Designing an antibody against a Photobacterium PepSY domain

The binder, an antibody Fv, covers a surface made of a helix, neighbouring strands and loops on a PepSY domain-containing protein from Photobacterium. Arginines and lysines lie there among aromatic side chains.

Target: MPVPTSVFVTAFLTVMAASTHSDYSCSTQPEETWVPMDQAREHLIQRGYHIRSFRKTRSNCYKLYGFNQEGKKVDVYFNPVDLSKVKERKNG

Starting design: VH: QVQLQESGAEVMKPGASVKISCKATGYTFTDYSMEWMKQRPGGGLEYIGEINPFSGKTYYNEKFKGKATFTADTSSNTAYMQLSSLTSEDSAVYYCARMDEYLAYWGQGTTLTVSS VL: DIELTQSPATLSVTPGDSVSLSCRASQSVSNFLHWYQQKSHEPPRLLIKYASTLMSGIPSRFSGSGSGTDFTLSINSVETEDFGMYFCGQDLNLPITFGGGTKLEIK

Structure prediction before any mutation:
């Protein structure tokens, strides 16, 4: 089945714009489905993190700044629904 | 906006103890660790340590273990530092500061004078 | 503990001069080196985070460079409001440590 040229061009431009100006997002799920912040903190402390800050981001992430179990600095973004790592910056 | 208000200046005798407070406003107190610094005359800054107000966990610079004790009261959004067994070496300005990835927000400082 | 050594201890300059302040770490701190300004009877003010990123509201005449062990704070065309103490601080490792400072004073 042929796909209309306008659909491909629109989709390509949308992908191009998303790629250059993308809204980074950890979750598309509504906030009522997220692990509550205090439970998330407790879970991450049990995982061995030393937390210096922990907050919600405008990109629907939980962001942790602190130290991991090995004592190395970490800057980690978590999916707030399941606390899976989405991104980790290794600048230290 | 984020504001850290420290308690007023203290004049103490050697051997006494003092408790300095740092009241936080303008942010969620339990989201960030609170750091403590000492600055003696001559300008040198020393890191004393930190407290996480959510967990109550502390870290003390080895130099200040036994000297400084941190607590936090989440009902009043206030961090505390107690200094014990004061000597003239404890005379300094003491700062609290909020940690995120960097120390952008500092209290106004508490001047402690220990003299006989 | 990571030692930070600042030089010179004092810079005496005329407004309009350009200056560079040095901070050297005893071991690599990567880019976890921050610059502070402190005026008399005030708390420190964060100027530059992560070696080179200006904080919001800091004039563009301030800049920072370096990584690892050697860092520089530069002030292009010093203004009268810039006189005071400058120090570096690292937070890669605990304990956090600070340099001894550089006093920028009017000639």
């Amino acid at each position: 089945m042929p796909v209309p040229t306008s659909v491909f061009v629109t989709a390509f431009l949308t992908v191009m714009a998303a790629s250059t100006h993308s809204d980074y997002s950890c979750s598309t799920q509504p906030e009522e489905t997220w692990v509550p912040m205090d439970q998330a903190r407790e879970h991450l402390i049990q995982r061995g993190y030393h937390i210096r800050s922990f907050r919600k981001t405008r990109s629907n992430c939980y962001k942790l700044y602190g130290f991991n179990q090995e004592g190395k600095k970490v800057d980690v973004y978590f999916n707030p629904v399941d606390l899976s790592k989405v991104k980790e910056r290794k600048n230290g | 906006q984020v504001q850290l208000q420290e308690s007023g200046a203290e004049v103490m005798k050697p051997g006494a103890s003092v408790k300095i407070s740092c009241k936080a406003t303008g942010y969620t107190f339990t989201d960030y660790s609170m750091e403590w610094m000492k600055q003696r005359p001559g300008g040198g800054l020393e890191y004393i340590g930190e407290i996480n107000p959510f967990s109550g966990k502390t870290y003390y610079n080895e130099k200040f273990k036994g000297k400084a004790t941190f607590t936090a009261d989440t009902s009043s959004n206030t961090a505390y530092m107690q200094l014990s067994s004061l000597t003239s070496e404890d005379s300094a300005v003491y700062y609290c500061a909020r940690m995120d990835e960097y120390l952008a927000y500092w209290g106004q400082g508490t001047t402690l004078t220990v003299s006989s | 503990d990571i030692e930070l050594t600042q030089s010179p201890a004092t810079l005496s300059v005329t407004p309009g001069d350009s200056v560079s302040l040095s901070c050297r770490a005893s071991q690599s701190v990567s880019n976890f080196l921050h610059w502070y300004q402190q005026k008399s009877h005030e708390p420190p003010r964060l100027l530059i985070k992560y070696a080179s990123t200006l904080m919001s509201g800091i004039p563009s005449r301030f800049s920072g460079s370096g990584s690892g062990t050697d860092f520089t704070l530069s002030i292009n065309s010093v203004e009268t409001e810039d006189f005071g103490m400058y120090f570096c601080g690292q937070d890669l490792n605990l304990p956090i440590t600070f340099g001894g400072g550089t006093k920028l004073e009017i000639k």

All structures and binding outcomes here are computed, not measured. Numbering runs sequentially along each chain, following no antibody scheme. Binder residues are labelled heavy or light, and all others belong to the target. Each step modifies the running best, initially the starting design.

1. The heavy D100P variant shows poorer predicted binding. Heavy Asp100, in CDR-H3, hydrogen-bonds to Ser53 and forms a salt bridge with Arg55. Proline offers neither interaction and constrains the backbone. The variant has no reliable pose, so these explanations are inferences.

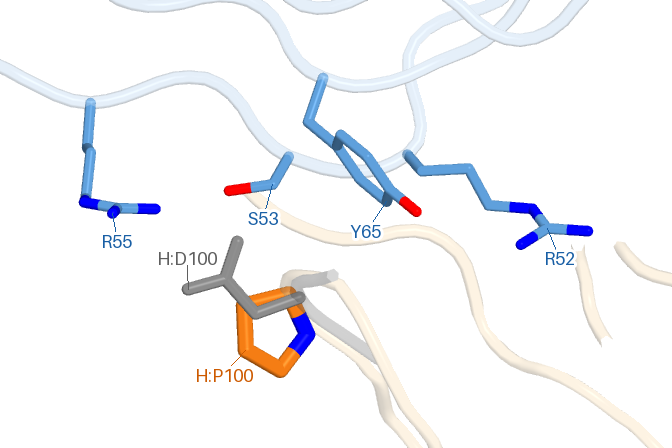
Heavy D100P near target Ser53 and Arg55, with the old side chain gray, the new one orange and target residues blue. The close-ups each come from a single predicted structure, whose polar contacts are dashed; the text goes by what most predictions agree on, which may be fewer bonds.

2. The heavy D100Y variant's predicted binding underperforms the running best. Tyrosine can hydrogen-bond, but it is bulky and lacks the charge that pairs with Arg55. Again, no dependable pose emerges.

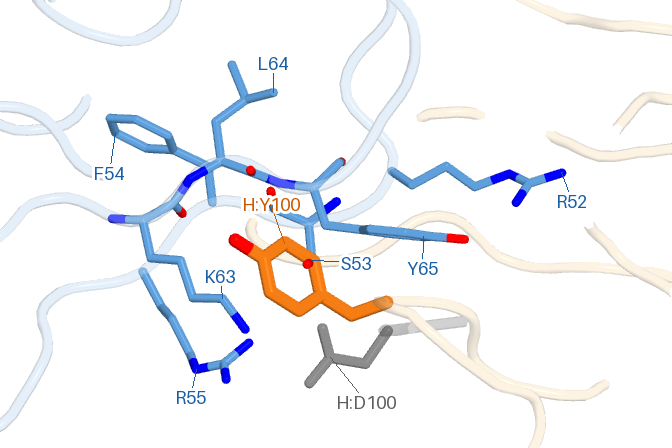
Heavy D100Y, laid onto the earlier pose, near target Ser53 and Arg55.

3. The predicted outcome of heavy D100R is a loss. The placement is uncertain, but a positive charge would now face Arg55. All three replacements remove the carboxylate, which suggests that this site wants an acid.

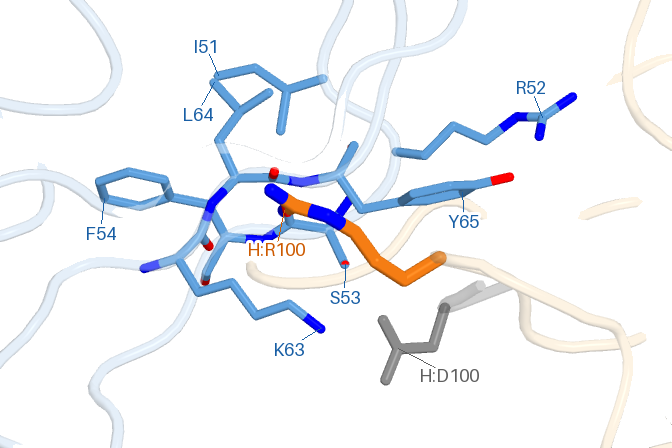
Heavy D100R, laid onto the earlier pose, near target Arg52, Ser53 and Lys63.

4. The heavy E101R variant shows poorer computed binding. Heavy Glu101 pairs with Lys63 and rests on Tyr65, although it lies near the like-charged Asp75. Arginine might suit Asp75, yet no convincing pose results, so the Lys63 pairing probably matters more.

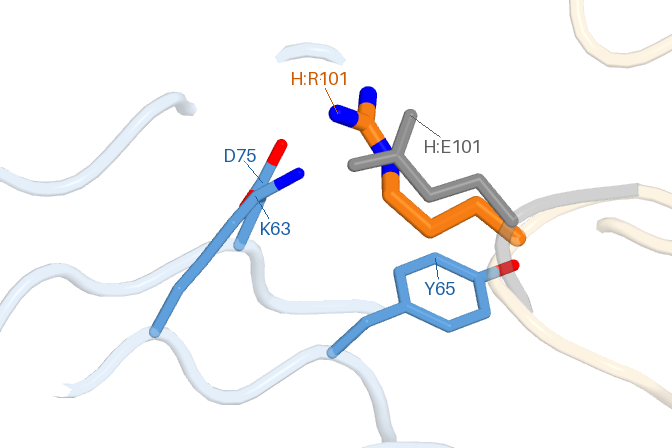
Heavy E101R, laid onto the earlier pose, near target Lys63, Tyr65 and Asp75.

5. The light D91Y variant is predicted to underperform the running best. Light Asp91, in CDR-L3, holds Lys73 through a salt bridge and a backbone hydrogen bond. The variant cannot be placed reliably, perhaps because a large neutral ring leaves the lysine without a countercharge.

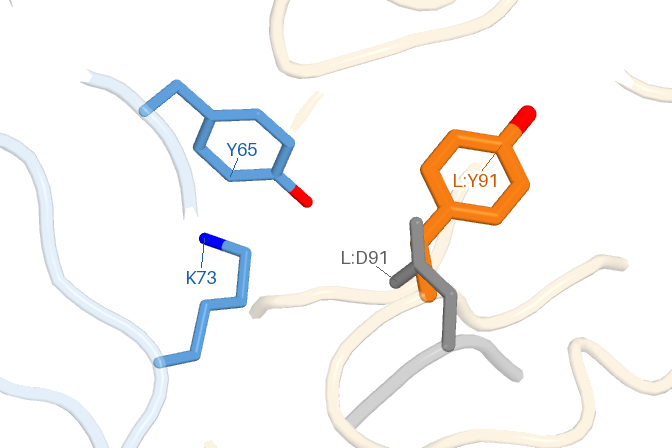
Light D91Y near target Tyr65 and Lys73.

6. The predicted outcome of heavy M99W with light F32A is a loss. Heavy Met99 lies against Arg52, and light Phe32 against Lys73 and Asn91. Tryptophan may crowd one site, or alanine may leave a gap at the other. The pose is uncertain, and neither swap can be singled out.

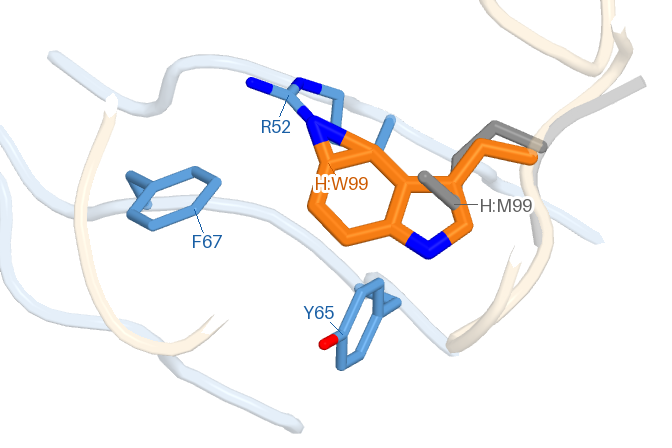
Heavy M99W near target Arg52, Tyr65 and Phe67.

7. The heavy S33Y variant shows poorer predicted binding. Heavy Ser33, in CDR-H1, nestles against Arg52, and their backbones share a hydrogen bond. No trustworthy pose is found with tyrosine, whose bulk may prevent so close an approach.

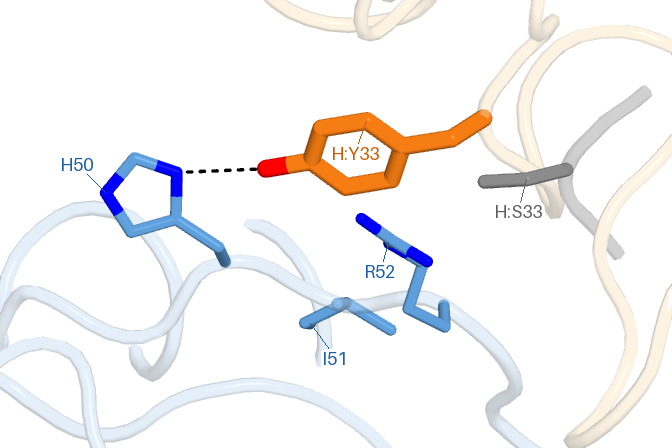
Heavy S33Y near target His50, Ile51 and Arg52.

8. With light F32I and light D91E, predicted binding outperforms the running best. Light Ile32 keeps the Asn91 contact but leaves Lys73, while the longer light Glu91 pairs with Arg52 instead of Lys73. Heavy Tyr59 gains packing against His50, and heavy-chain hydrogen bonds to His50, Ile51 and Phe54 disappear. The gain cannot be assigned to either swap, and both carry forward.

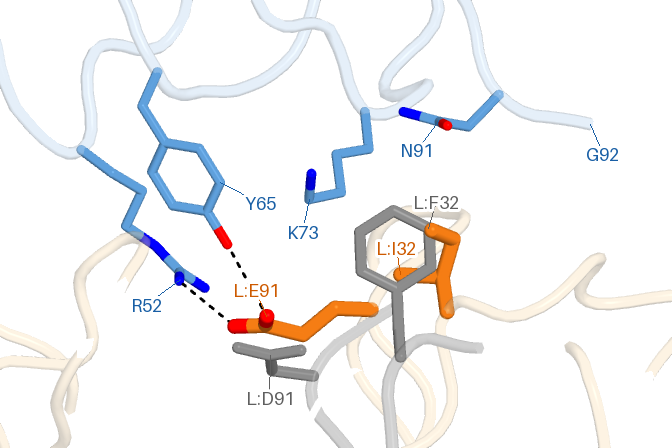
Light D91E and light F32I near target Arg52, Lys73 and Asn91.

9. The predicted outcome of heavy M99Y with light L94D is a large loss. In the running best, heavy Met99 makes a backbone hydrogen bond to Arg52, and light Leu94 lies against His50, Phe67 and Gly71. The variant lacks a credible pose. Charge in that greasy contact could be costly, as could another ring at heavy 99.

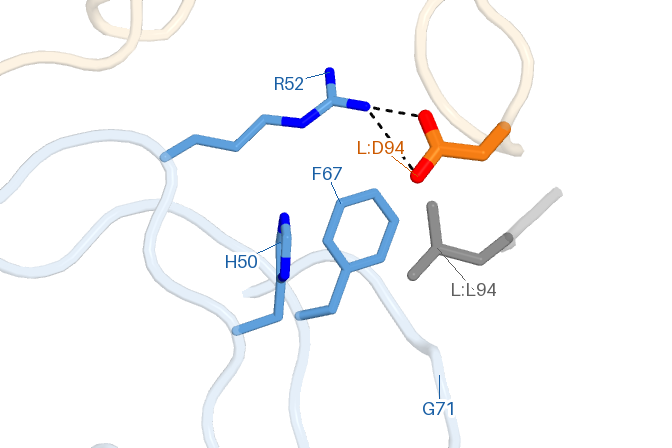
Light L94D near target His50, Phe67 and Gly71.

10. The light I32Y variant shows better predicted binding. Where isoleucine touches Asn91, tyrosine lies against Lys73 and hydrogen-bonds to Asp75. Heavy Glu101 and heavy Tyr102 also engage Arg55. A ring with a polar tip plausibly suits both the lysine's hydrocarbon stem and its charged surroundings. This swap carries forward.

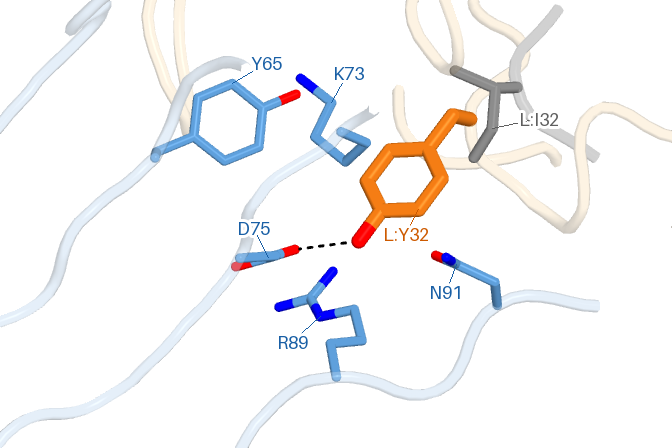
Light I32Y near target Lys73, Asp75 and Asn91.

11. With heavy A104E and light N93G, predicted binding parallels the running best. Heavy 104 has no lasting target contact before or after, and light 93 only grazes the Phe67 region. Light Tyr32 loses its bond to Asp75 while light Glu91 gains a salt bridge with Lys73, so the Asp75 bond may be dispensable. Neither swap is kept.

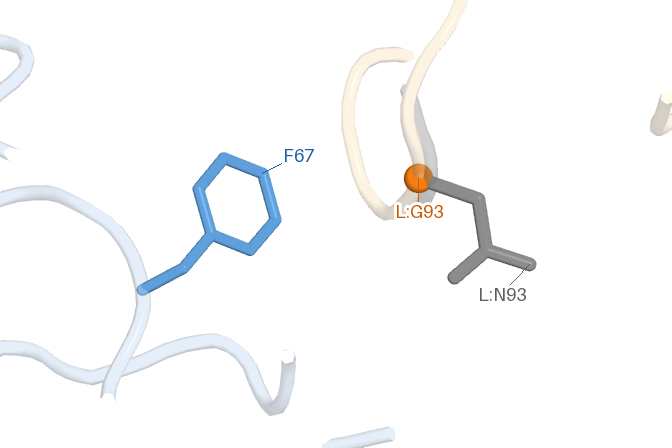
Light N93G near target Phe67, with the old binder laid onto the new pose.

12. The predicted outcome of heavy D31N with light N93G is little change. Heavy Asn31 trades aspartate's salt bridge with Arg41 for a hydrogen bond, bonds to the Phe54 backbone, and touches Phe54 and Arg55. Light Gly93 makes no steady contact, and heavy Glu35 loses Arg52. Gains and losses may cancel, and the pair is set aside.

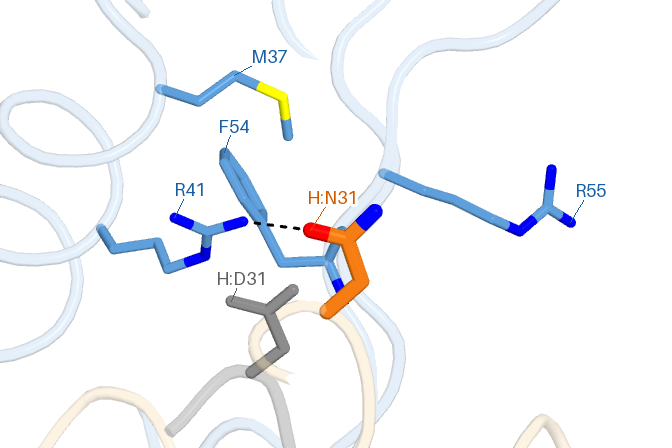
Heavy D31N near target Arg41, Phe54 and Arg55.

13. The variant with light Y32K and light E91D shows poorer predicted binding. Light Lys32 touches Asn91, giving up tyrosine's contacts with Lys73 and Asp75. Light Asp91 keeps glutamate's interactions and adds a salt bridge with Lys73. Losing the ring and adding positive charge near Lys73 is a plausible cause, though it is not tested alone.

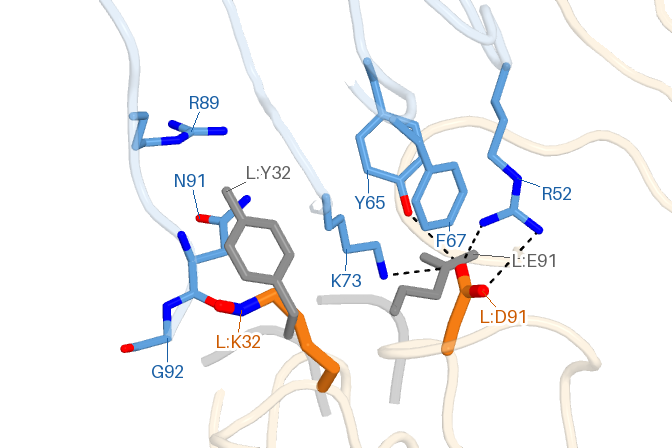
Light E91D and light Y32K near target Arg52, Lys73 and Asn91.

14. With light N93G alone, predicted binding parallels the running best, which stays in place. Asparagine and glycine both merely brush Phe67 and Gly71, so this side chain seems to contribute little.

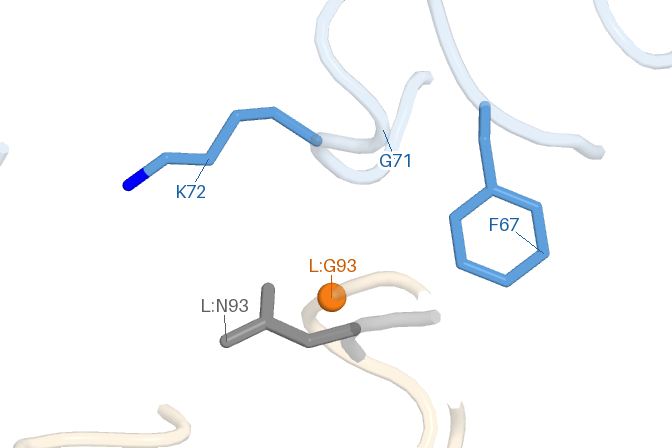
Light N93G near target Phe67, Gly71 and Lys72.

15. The predicted outcome of heavy D31N with light P95L is a large improvement, and both carry forward. Heavy Asn31 again hydrogen-bonds to Arg41 and the Phe54 backbone, while heavy Ser33 gains a bond to Arg52 and heavy Glu50 one to His50. Light 95 has no steady target contact as either residue. Similar contacts bring no gain in step 12, so they do not explain this result. Replacing proline may let CDR-L3 settle differently, but that swap is never isolated.

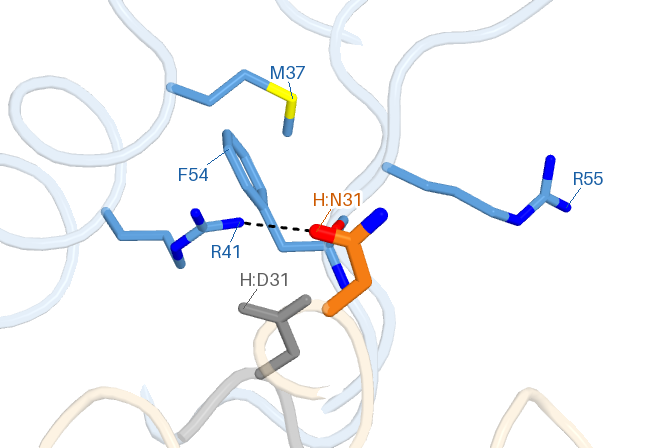
Heavy D31N near target Met37, Arg41 and Phe54.

16. The variant with heavy S33R and light Y50F shows far poorer predicted binding. Heavy Arg33 reaches His50 and Ile51 but loses serine's hydrogen bonds to the Arg52 backbone. Light 50, in CDR-L2, leaves Asn91 and only skims Tyr65, and light Asn31 loses its bonds to Asn91 and Gly92. Bulk at heavy 33 would fit step 7, though either swap could contribute.

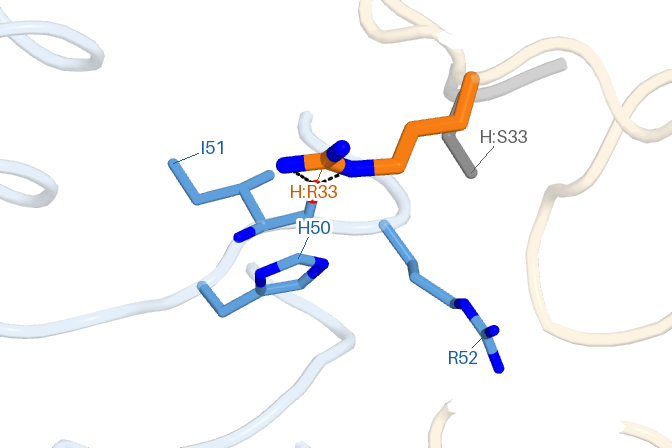
Heavy S33R near target His50, Ile51 and Arg52.

17. With light N31E and light L92I, predicted binding parallels the running best. Light Glu31 exchanges asparagine's hydrogen bonds to the Asn91 and Gly92 backbone for a salt bridge with Arg89. Light Ile92 rests on Gly92, whereas leucine grazes Phe67 and Lys73. This looks like an even trade, and neither swap is kept.

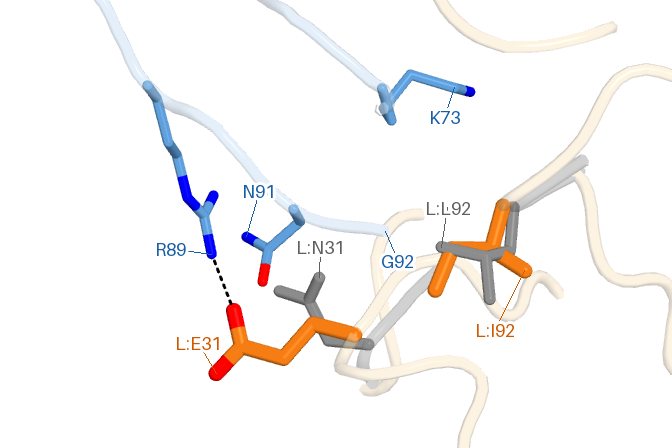
Light N31E and light L92I near target Arg89, Asn91 and Gly92.

18. The predicted outcome of light N93D is essentially no change, and it is not adopted. Both side chains only skirt Arg52 and Phe67, so the added charge apparently finds no close partner.

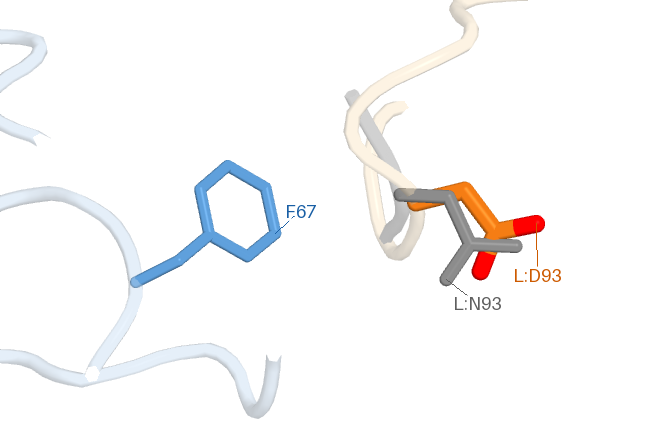
Light N93D near target Phe67.

The best design overall comes from step 15 and carries heavy D31N with light F32Y, D91E and P95L. Its predicted binding is far better than the start's, and its interface is modelled with confidence.

Final design: VH: QVQLQESGAEVMKPGASVKISCKATGYTFTNYSMEWMKQRPGGGLEYIGEINPFSGKTYYNEKFKGKATFTADTSSNTAYMQLSSLTSEDSAVYYCARMDEYLAYWGQGTTLTVSS VL: DIELTQSPATLSVTPGDSVSLSCRASQSVSNYLHWYQQKSHEPPRLLIKYASTLMSGIPSRFSGSGSGTDFTLSINSVETEDFGMYFCGQELNLLITFGGGTKLEIK

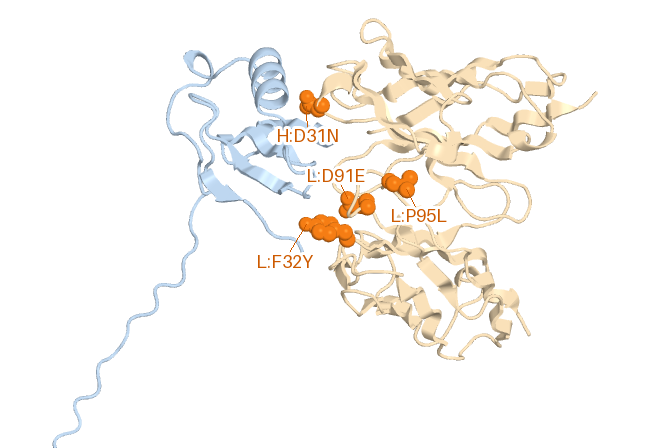
The final complex, with the target pale blue, the binder pale orange and side chains that differ from the start as orange spheres.

The predictions favor acids facing this target's basic residues: heavy Asp100 at Arg55, heavy Glu101 at Lys63 and light Glu91 at Lys73. They favor a small heavy Ser33 against the Arg52 backbone and light Tyr32 against Lys73 and Asn91. Heavy Met99 on Arg52 and light Leu94 on His50 and Phe67 appear worth keeping, though they are changed only in pairs. Heavy Asn31 and light Leu95 are favored together. Heavy Phe54 on the helix and heavy Glu50 at Arg52 also carry the modelled interface but are untested, while light 93 tolerates glycine or aspartate. The predictions argue against removing the acids at heavy 100, heavy 101 and light 91, adding positive charge beside the target's own, or placing bulk at heavy 33 and possibly heavy 99.